# Editing a nanobody against a ClpS domain protein

The target is the adaptor protein ClpS core domain-containing protein from Phycisphaerae.

Target sequence: MNLWQRKMIDRYTRAMEPSKQAQSTPAPNLAPPRLDRLPGWKVLLHNDQSNEFGHVIRTVARVCLLGAQEAFDRTREAHEYGLSLLTVTHREHAELLREQLAEFGLEVTIEPES

Starting nanobody, numbered sequentially along the chain: AVQLQASGGGFVQPGGSLRLSCAASGFTFSDVIMGWFRQAPGKEREFVSAISNSGGSTYYADSVKGRFTISRDNSKNTVYLQMNSLRAEDTATYYCAAIEMPDDGLGDSKEYWGQGTQVTVSS

The predicted pose of the binder on its target:
């Protein structure tokens, strides 16, 4: 994560922020980052013994726009632990990523961030 | 033309050590993930170890963790596998592979394989 990405996220969440509410909803200036107010969807790579390590790395890097280092680490995690979190994004994007990854034979699920 | 040339195999007694080398040419070495695989007679090829393009992350099959060390020298376009505490079950042909990560194209990701080098561990 770099400073430019953080600045872009802050800009989007600031522009979309509703006025304060008296409810238990945290106020923008007193709450965690805006990402917590816009629930994300996890994109999860499952261990798949039928796909070679290199194919998985190349595919997750291309589809999820991961650098080589991240793609390597995410693939290693899936092989070692059975499951790897590729990214967290909004629902429609997570659905697209799952469909694209499945087209290359990878086992991927999505679920809301709880 | 991409070439991967594995070397350093040989005959060694159990408990011994060998160092495999894989010299690479034909691509920008710092852009590729390197790995070692092995295949014993009558068995399927199995993953041994991999190292990220920068060398910052390494991964090992459980059967070799603590005994084998993968490393790379990007100035020499070479990846290494230091194999210590060798056992009879490590006997196999060892292959190096390169995974070139495309920046912009799907399906043009490239996987290159070297010729194998034989490792035989026997008393």
């Amino acid at each position: 994560m770099n400073l430019w990405q953080r600045k872009m996220i802050d800009r989007y969440t600031r522009a979309m922020e509703p006025s304060k509410q008296a409810q238990s909803t945290p106020a923008p200036n007193l709450a965690p980052p805006r990402l917590d107010r816009l629930p994300g969807w996890k994109v999860l790579l499952h261990n798949d013994q039928s796909n070679e390590f290199g194919h998985v790395i190349r595919t997750v890097a291309r589809v999820c726009l991961l650098g080589a280092q991240e793609a390597f680490d995410r693939t290693r995690e899936a092989h070692e632990y059975g499951l790897s979190l590729l990214t967290v994004t909004h629902r429609e994007h997570a659905e697209l990523l799952r469909e694209q990854l499945a087209e290359f034979g990878l086992e991927v699920t999505i679920e809301p961030e709880s | 033309a991409v070439q991967l040339q594995a070397s350093g195999g040989g005959f060694v007694q159990p408990g011994g050590s060998l160092r495999l080398s894989c010299a690479a040419s034909g691509f920008t070495f710092s852009d590729v993930i390197m790995g070692w695989f092995r295949q014993a007679p009558g068995k399927e090829r199995e993953f041994v170890s991999a190292i990220s393009n920068s060398g910052g992350s390494t991964y090992y099959a459980d059967s070799v963790k603590g005994r084998f060390t993968i490393s790379r020298d990007n100035s020499k376009n070479t990846v290494y596998l230091q194999m210590n505490s060798l056992r009879a079950e490590d006997t196999a042909t060892y292959y190096c592979a390169a995974i070139e990560m495309p920046d912009d194209g799907l399906g043009d990701s490239k996987e290159y394989w070297g010729q194998g080098t034989q490792v035989t561990v026997s008393s």

All structures and binding outcomes here are computed predictions, not measurements.

## Round 1: N53P

The binder's N53, in CDR2, only grazes target A68 and Q69. The N53P edit increases predicted affinity and is carried forward.

Proline rests against both target residues. Nearby, binder S54 gains a backbone hydrogen bond to target Q69, while binder S57 loses its bond to that glutamine. Proline restricts the backbone, so it may hold the loop in a shape that suits this helix.

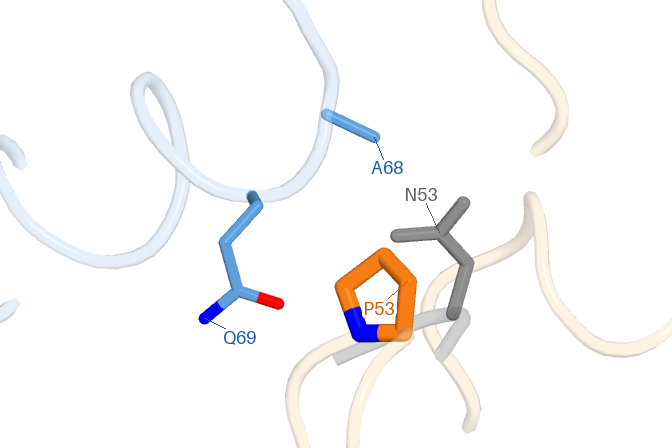
N53P beside target A68 and Q69, with the old side chain in gray, the new one in orange and target residues in blue. Dashes in these pictures mark polar contacts in a single prediction; the text follows the consensus of the predictions, so the two can differ.

## Round 2: S52T+P53N

In CDR2, S52 hydrogen-bonds to target Q69 and lies against F72, while the binder's P53 contacts target A68 and Q69. With S52T+P53N, the nanobody is predicted to be a far looser binder than the best design so far.

The variant cannot be placed reliably on the target, so there are no contacts to interpret. Undoing the proline presumably costs something, and threonine's extra methyl group may crowd position 52.

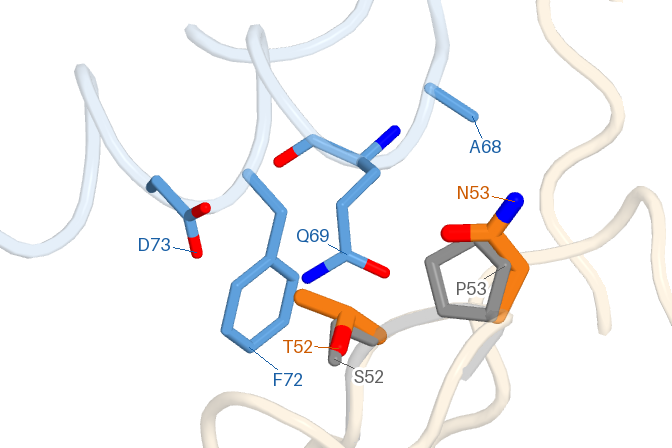
S52T+P53N laid onto the earlier design's pose, with target A68, Q69, F72 and D73.

## Round 3: Y59W

Y59, in CDR2, touches target F53, R76, H79 and E80, and hydrogen-bonds to H79. The Y59W variant is dropped, as it is predicted to bind worse.

Tryptophan keeps target F53, R76 and H79 and reaches T75, but loses E80 and the hydrogen bond. The binder shifts, and its S109 gains a hydrogen bond to target R58. The site seems to suit tyrosine's smaller ring and hydroxyl better.

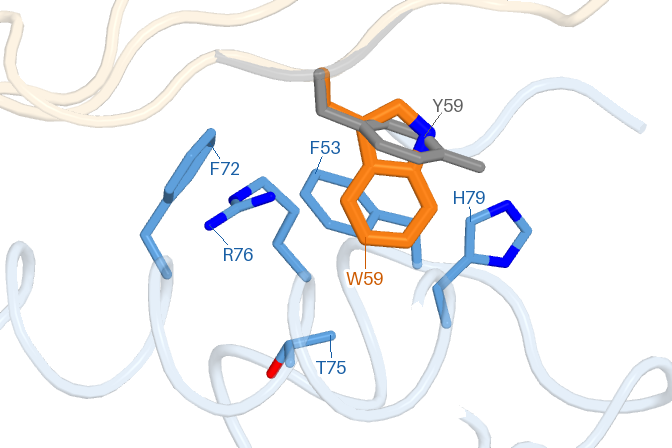
Y59W with target F53, F72, T75, R76 and H79, the old binder laid onto the new pose.

## Round 4: T58S+I99L

T58, in CDR2, makes a backbone hydrogen bond to target R76, and the binder's I99, in CDR3, leans on target R58. Together, T58S+I99L raise predicted affinity, and both are kept.

Binder S58 only brushes target F72 and R76, while binder L99 still meets target R58. These contacts do not explain the gain, and neither edit can be credited alone.

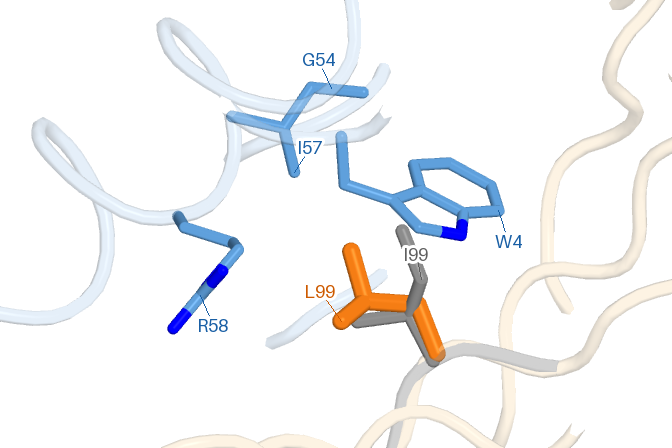
I99L with target W4, G54, I57 and R58, the old binder laid onto the new pose.

## Round 5: P53L+E111L

The binder's P53 sits against target A68 and Q69, and its E111, in CDR3, forms a salt bridge with target R58. P53L+E111L gives a looser predicted binder than the best design so far.

Both leucines make only glancing contact. The salt bridge disappears, binder S54 loses its hydrogen bonds to target Q69, and binder M101 leaves target A61, although binder L99 picks up target I57. Either a less ordered CDR2 or the lost charge pairing could be responsible.

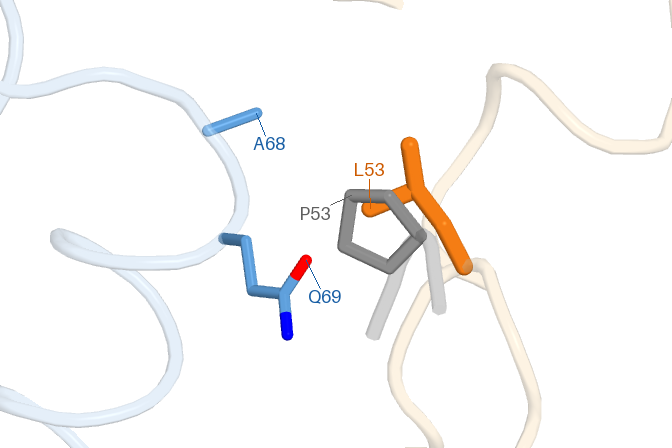
P53L with target A68 and Q69.

## Round 6: S109G

S109, in CDR3, lies against target R58. The S109G variant is set aside because its modelled binding is weaker.

Glycine makes no lasting contact with the target, and the binder changes position. Removing the side chain probably takes support away from the arginine and may also make CDR3 more flexible.

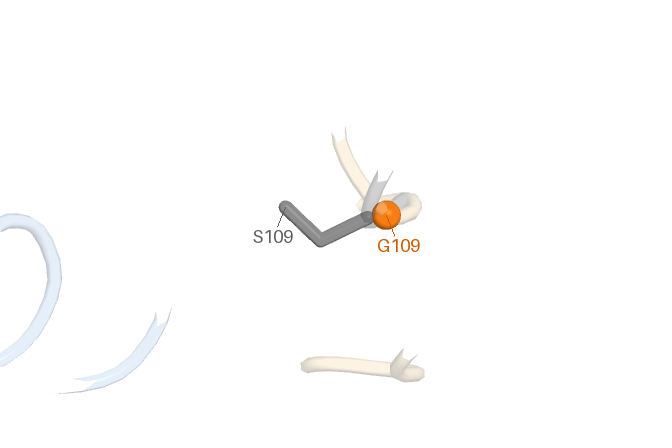
S109G, the old binder laid onto the new pose, with no target residue close enough to draw.

## Round 7: S52V+S109G

This round pairs the same glycine edit, at the serine touching target R58, with replacement of binder S52, which bonds to target Q69 and contacts F72. S52V+S109G sharply decreases predicted affinity.

Valine touches target Q69 and F72, but its side chain cannot hydrogen-bond. Target Q69 also loses its contact with binder P53 and its backbone bond with binder S54. Binder Y59 gains contact with target F72, and the glycine again has no steady partner. Since S109G alone costs less, valine probably adds damage by disturbing the network around the glutamine.

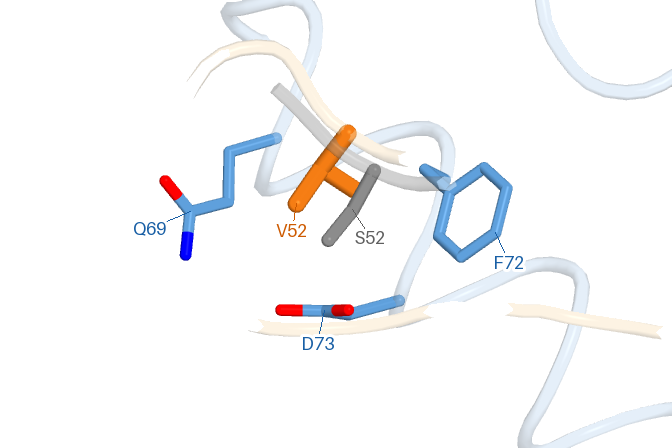
S52V with target Q69, F72 and D73.

## Round 8: M101I

M101, in CDR3, covers a nonpolar patch formed by target I57, A61 and A68. With M101I, the nanobody is predicted to bind more tightly than the best design so far, and the edit stays.

Isoleucine contacts target R58, A61 and A68. It is similarly hydrophobic but less flexible than methionine, so it may give up less freedom when it settles into the patch.

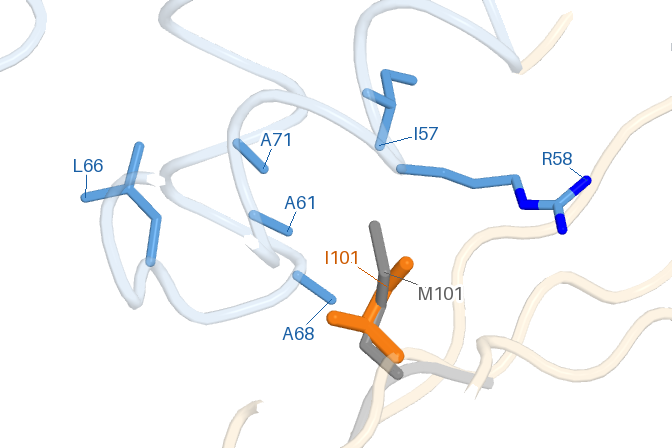
M101I with target I57, R58, A61, L66, A68 and A71.

## Round 9: G56S

G56, in CDR2, has no consistent contact with the target. The G56S variant is a keeper, with better predicted binding.

Serine adds a hydrogen bond to target Q69, which binder S52 and S54 already engage. The likely benefit is another polar partner for this glutamine with very little added bulk.

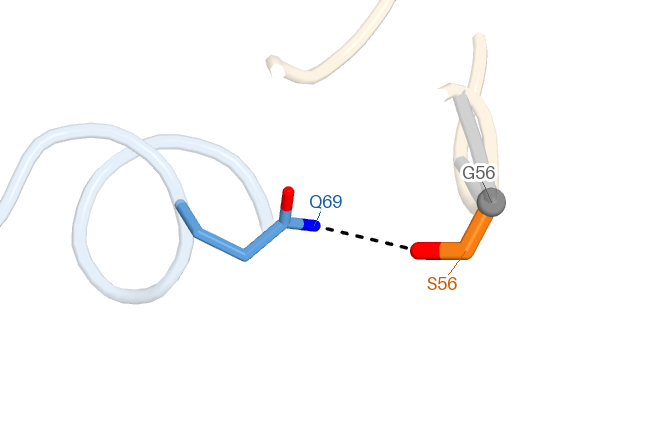
G56S with target Q69.

## Round 10: I33L

I33, in CDR1, nestles among target I57, A68 and F72. The I33L edit lowers computed affinity and is not kept.

Leucine retains target I57 and F72 but loses A68. The two side chains are isomers, so shape is the likely cause: isoleucine branches closer to the backbone and seems to fill this space better.

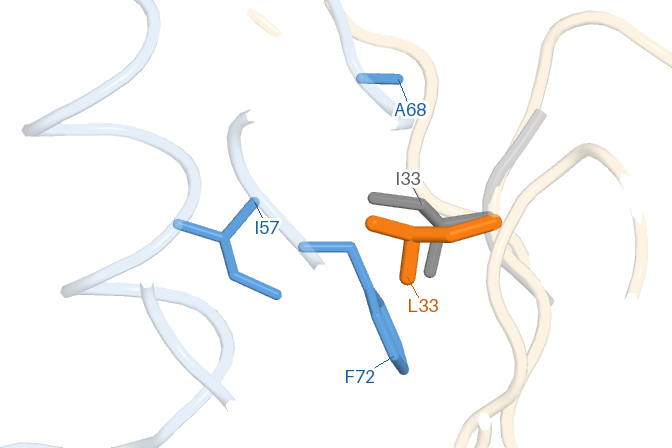
I33L with target I57, A68 and F72.

## Round 11: V32L

The neighbouring CDR1 residue, V32, makes no steady contact with the target. V32L is predicted to bind about as tightly as the best design so far, so valine remains.

Leucine does not engage the target either, which probably explains why the extra carbon matters little.

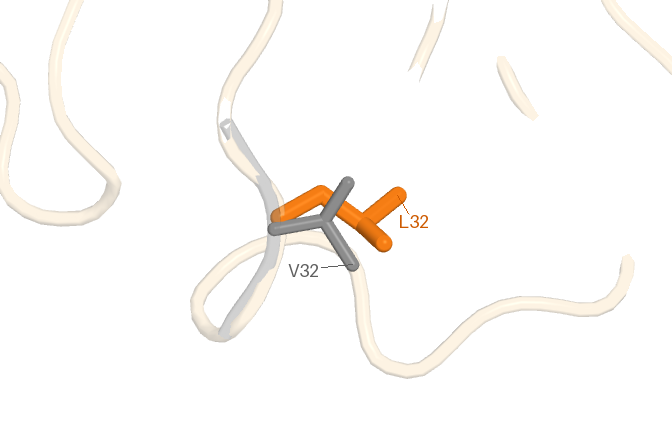
V32L, the old binder laid onto the new pose, with no target residue near enough to draw.

## Round 12: S52N+L106S

Binder S52 bonds to target Q69 and touches F72, whereas L106, in CDR3, has no regular target partner. The S52N+L106S variant brings no clear gain or loss in predicted binding and is not carried forward.

Asparagine lies against target Q69 and F72 and hydrogen-bonds to D73, while binder S57 loses its own bond to that aspartate. Binder S106 stays unengaged. Polar contacts may simply be traded here, and asparagine lacks the branch next to the backbone that threonine and valine share. The two edits could also be offsetting each other.

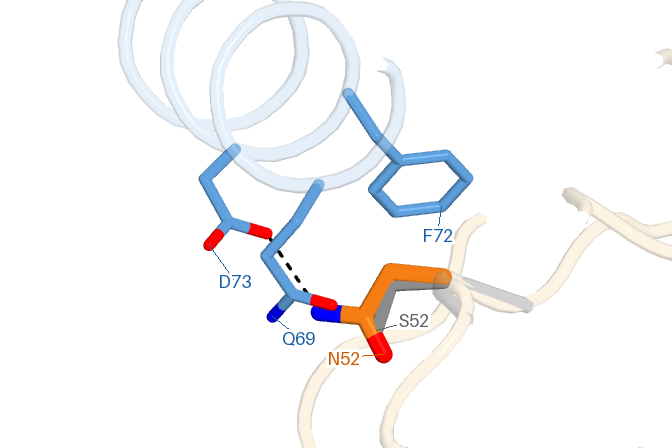
S52N with target Q69, F72 and D73, the old binder laid onto the new pose.

## Round 13: E111D

In the best design so far, binder E111 only skims target R58. The E111D edit leaves predicted affinity essentially unchanged, and glutamate is retained.

Aspartate forms a salt bridge with the arginine. Such a pair may do little more than repay the cost of pulling water away from both charges.

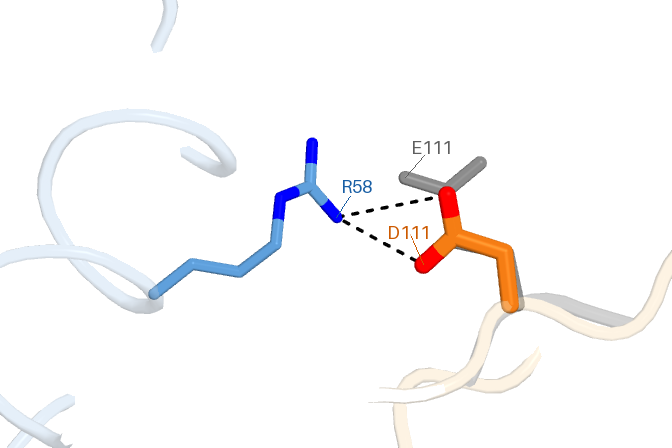
E111D with target R58.

## Round 14: S57R

S57, in CDR2, touches target F72 and hydrogen-bonds to D73. With S57R, the nanobody is expected to bind more loosely than the best design so far.

Arginine contacts target F72 and R76, but the bond to D73 is gone. Its positive charge also lands near that of target R76, so repulsion may add to the loss.

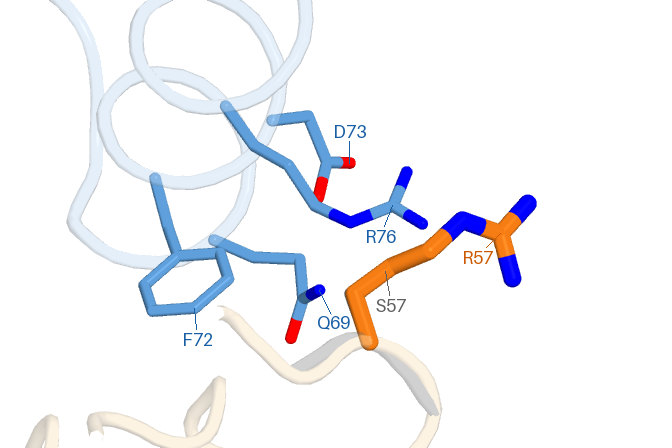
S57R with target Q69, F72, D73 and R76, the old binder laid onto the new pose.

## Round 15: D31I+S54L

D31, in CDR1, is just within reach of target A68. Binder S54 holds target Q69 through both backbone and side-chain hydrogen bonds. The D31I+S54L variant is dropped for weaker predicted binding.

Binder I31 remains marginal, while L54 rests on the glutamine and keeps only the backbone bond. Loss of the serine hydroxyl is a plausible cause, though the edits are not tested separately.

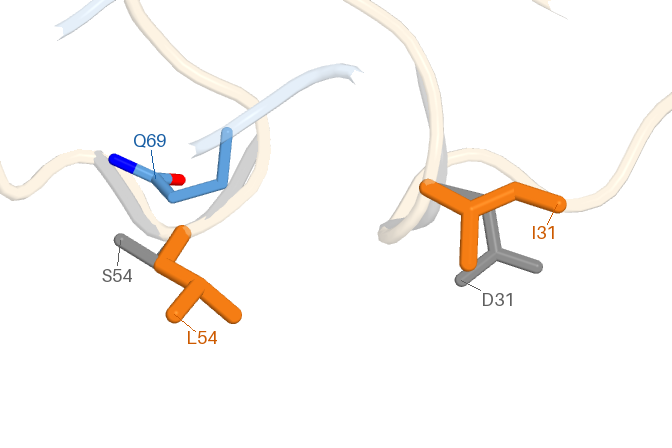
D31I+S54L with target Q69, the old binder laid onto the new pose.

## Round 16: S57Y

Binder S57, which contacts target F72 and bonds to D73, now becomes aromatic. The S57Y edit greatly decreases predicted affinity, so serine stays.

Tyrosine spreads across target F72, D73 and R76 without making the hydrogen bond. Since both a charged and a neutral large residue fare worse, this position probably needs a small side chain that can bond to the aspartate.

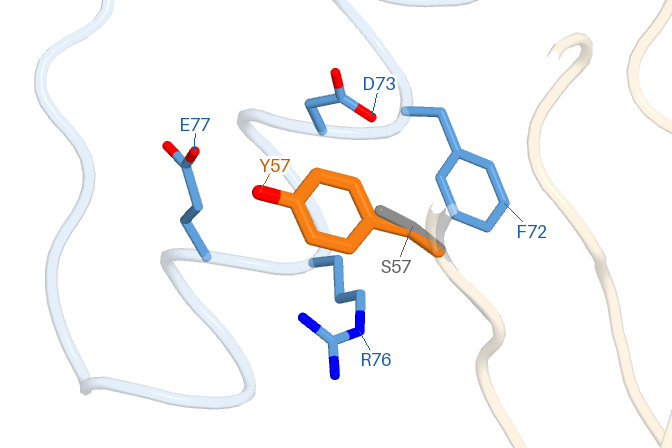
S57Y with target F72, D73, R76 and E77, the old binder laid onto the new pose.

## The resulting design

The best design overall comes from round 9 and carries N53P+G56S+T58S+I99L+M101I. It is predicted to bind far better than the start, and its interface is modelled with confidence.

Final sequence: AVQLQASGGGFVQPGGSLRLSCAASGFTFSDVIMGWFRQAPGKEREFVSAISPSGSSSYYADSVKGRFTISRDNSKNTVYLQMNSLRAEDTATYYCAALEIPDDGLGDSKEYWGQGTQVTVSS

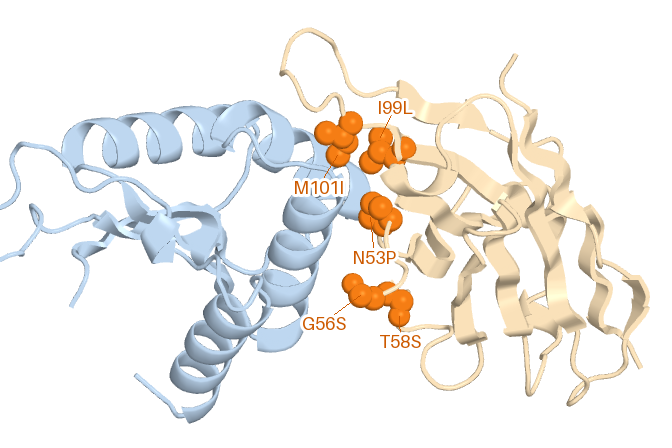
The whole final complex, with the target in pale blue, the binder in pale orange and side chains that differ from the start as orange spheres.

## What this target wants from a binder

The predictions favor a compact CDR2 against the target helix bearing A68, Q69, F72 and D73. Serines at binder positions 52, 54 and 56 hydrogen-bond to target Q69, a serine at 57 bonds to target D73, and proline at 53 appears to brace the loop.

Around this polar centre, they favor well-fitted packing. Binder I33 meets target I57, A68 and F72, and binder I101 also meets target A68. The binder's F47, A50 and Y59 gather on target F53, with the tyrosine bonding to target H79, although positions 47 and 50 are untested. Binder L99 and S109 support target R58, where a salt bridge from position 111 brings no clear predicted benefit.

The predictions argue against bulky residues at binder position 57, tryptophan at 59, leucine at 33 and glycine at 109. With less certainty, because the edits come in pairs, they also discourage valine or threonine at 52 and leucine at 53 or 54.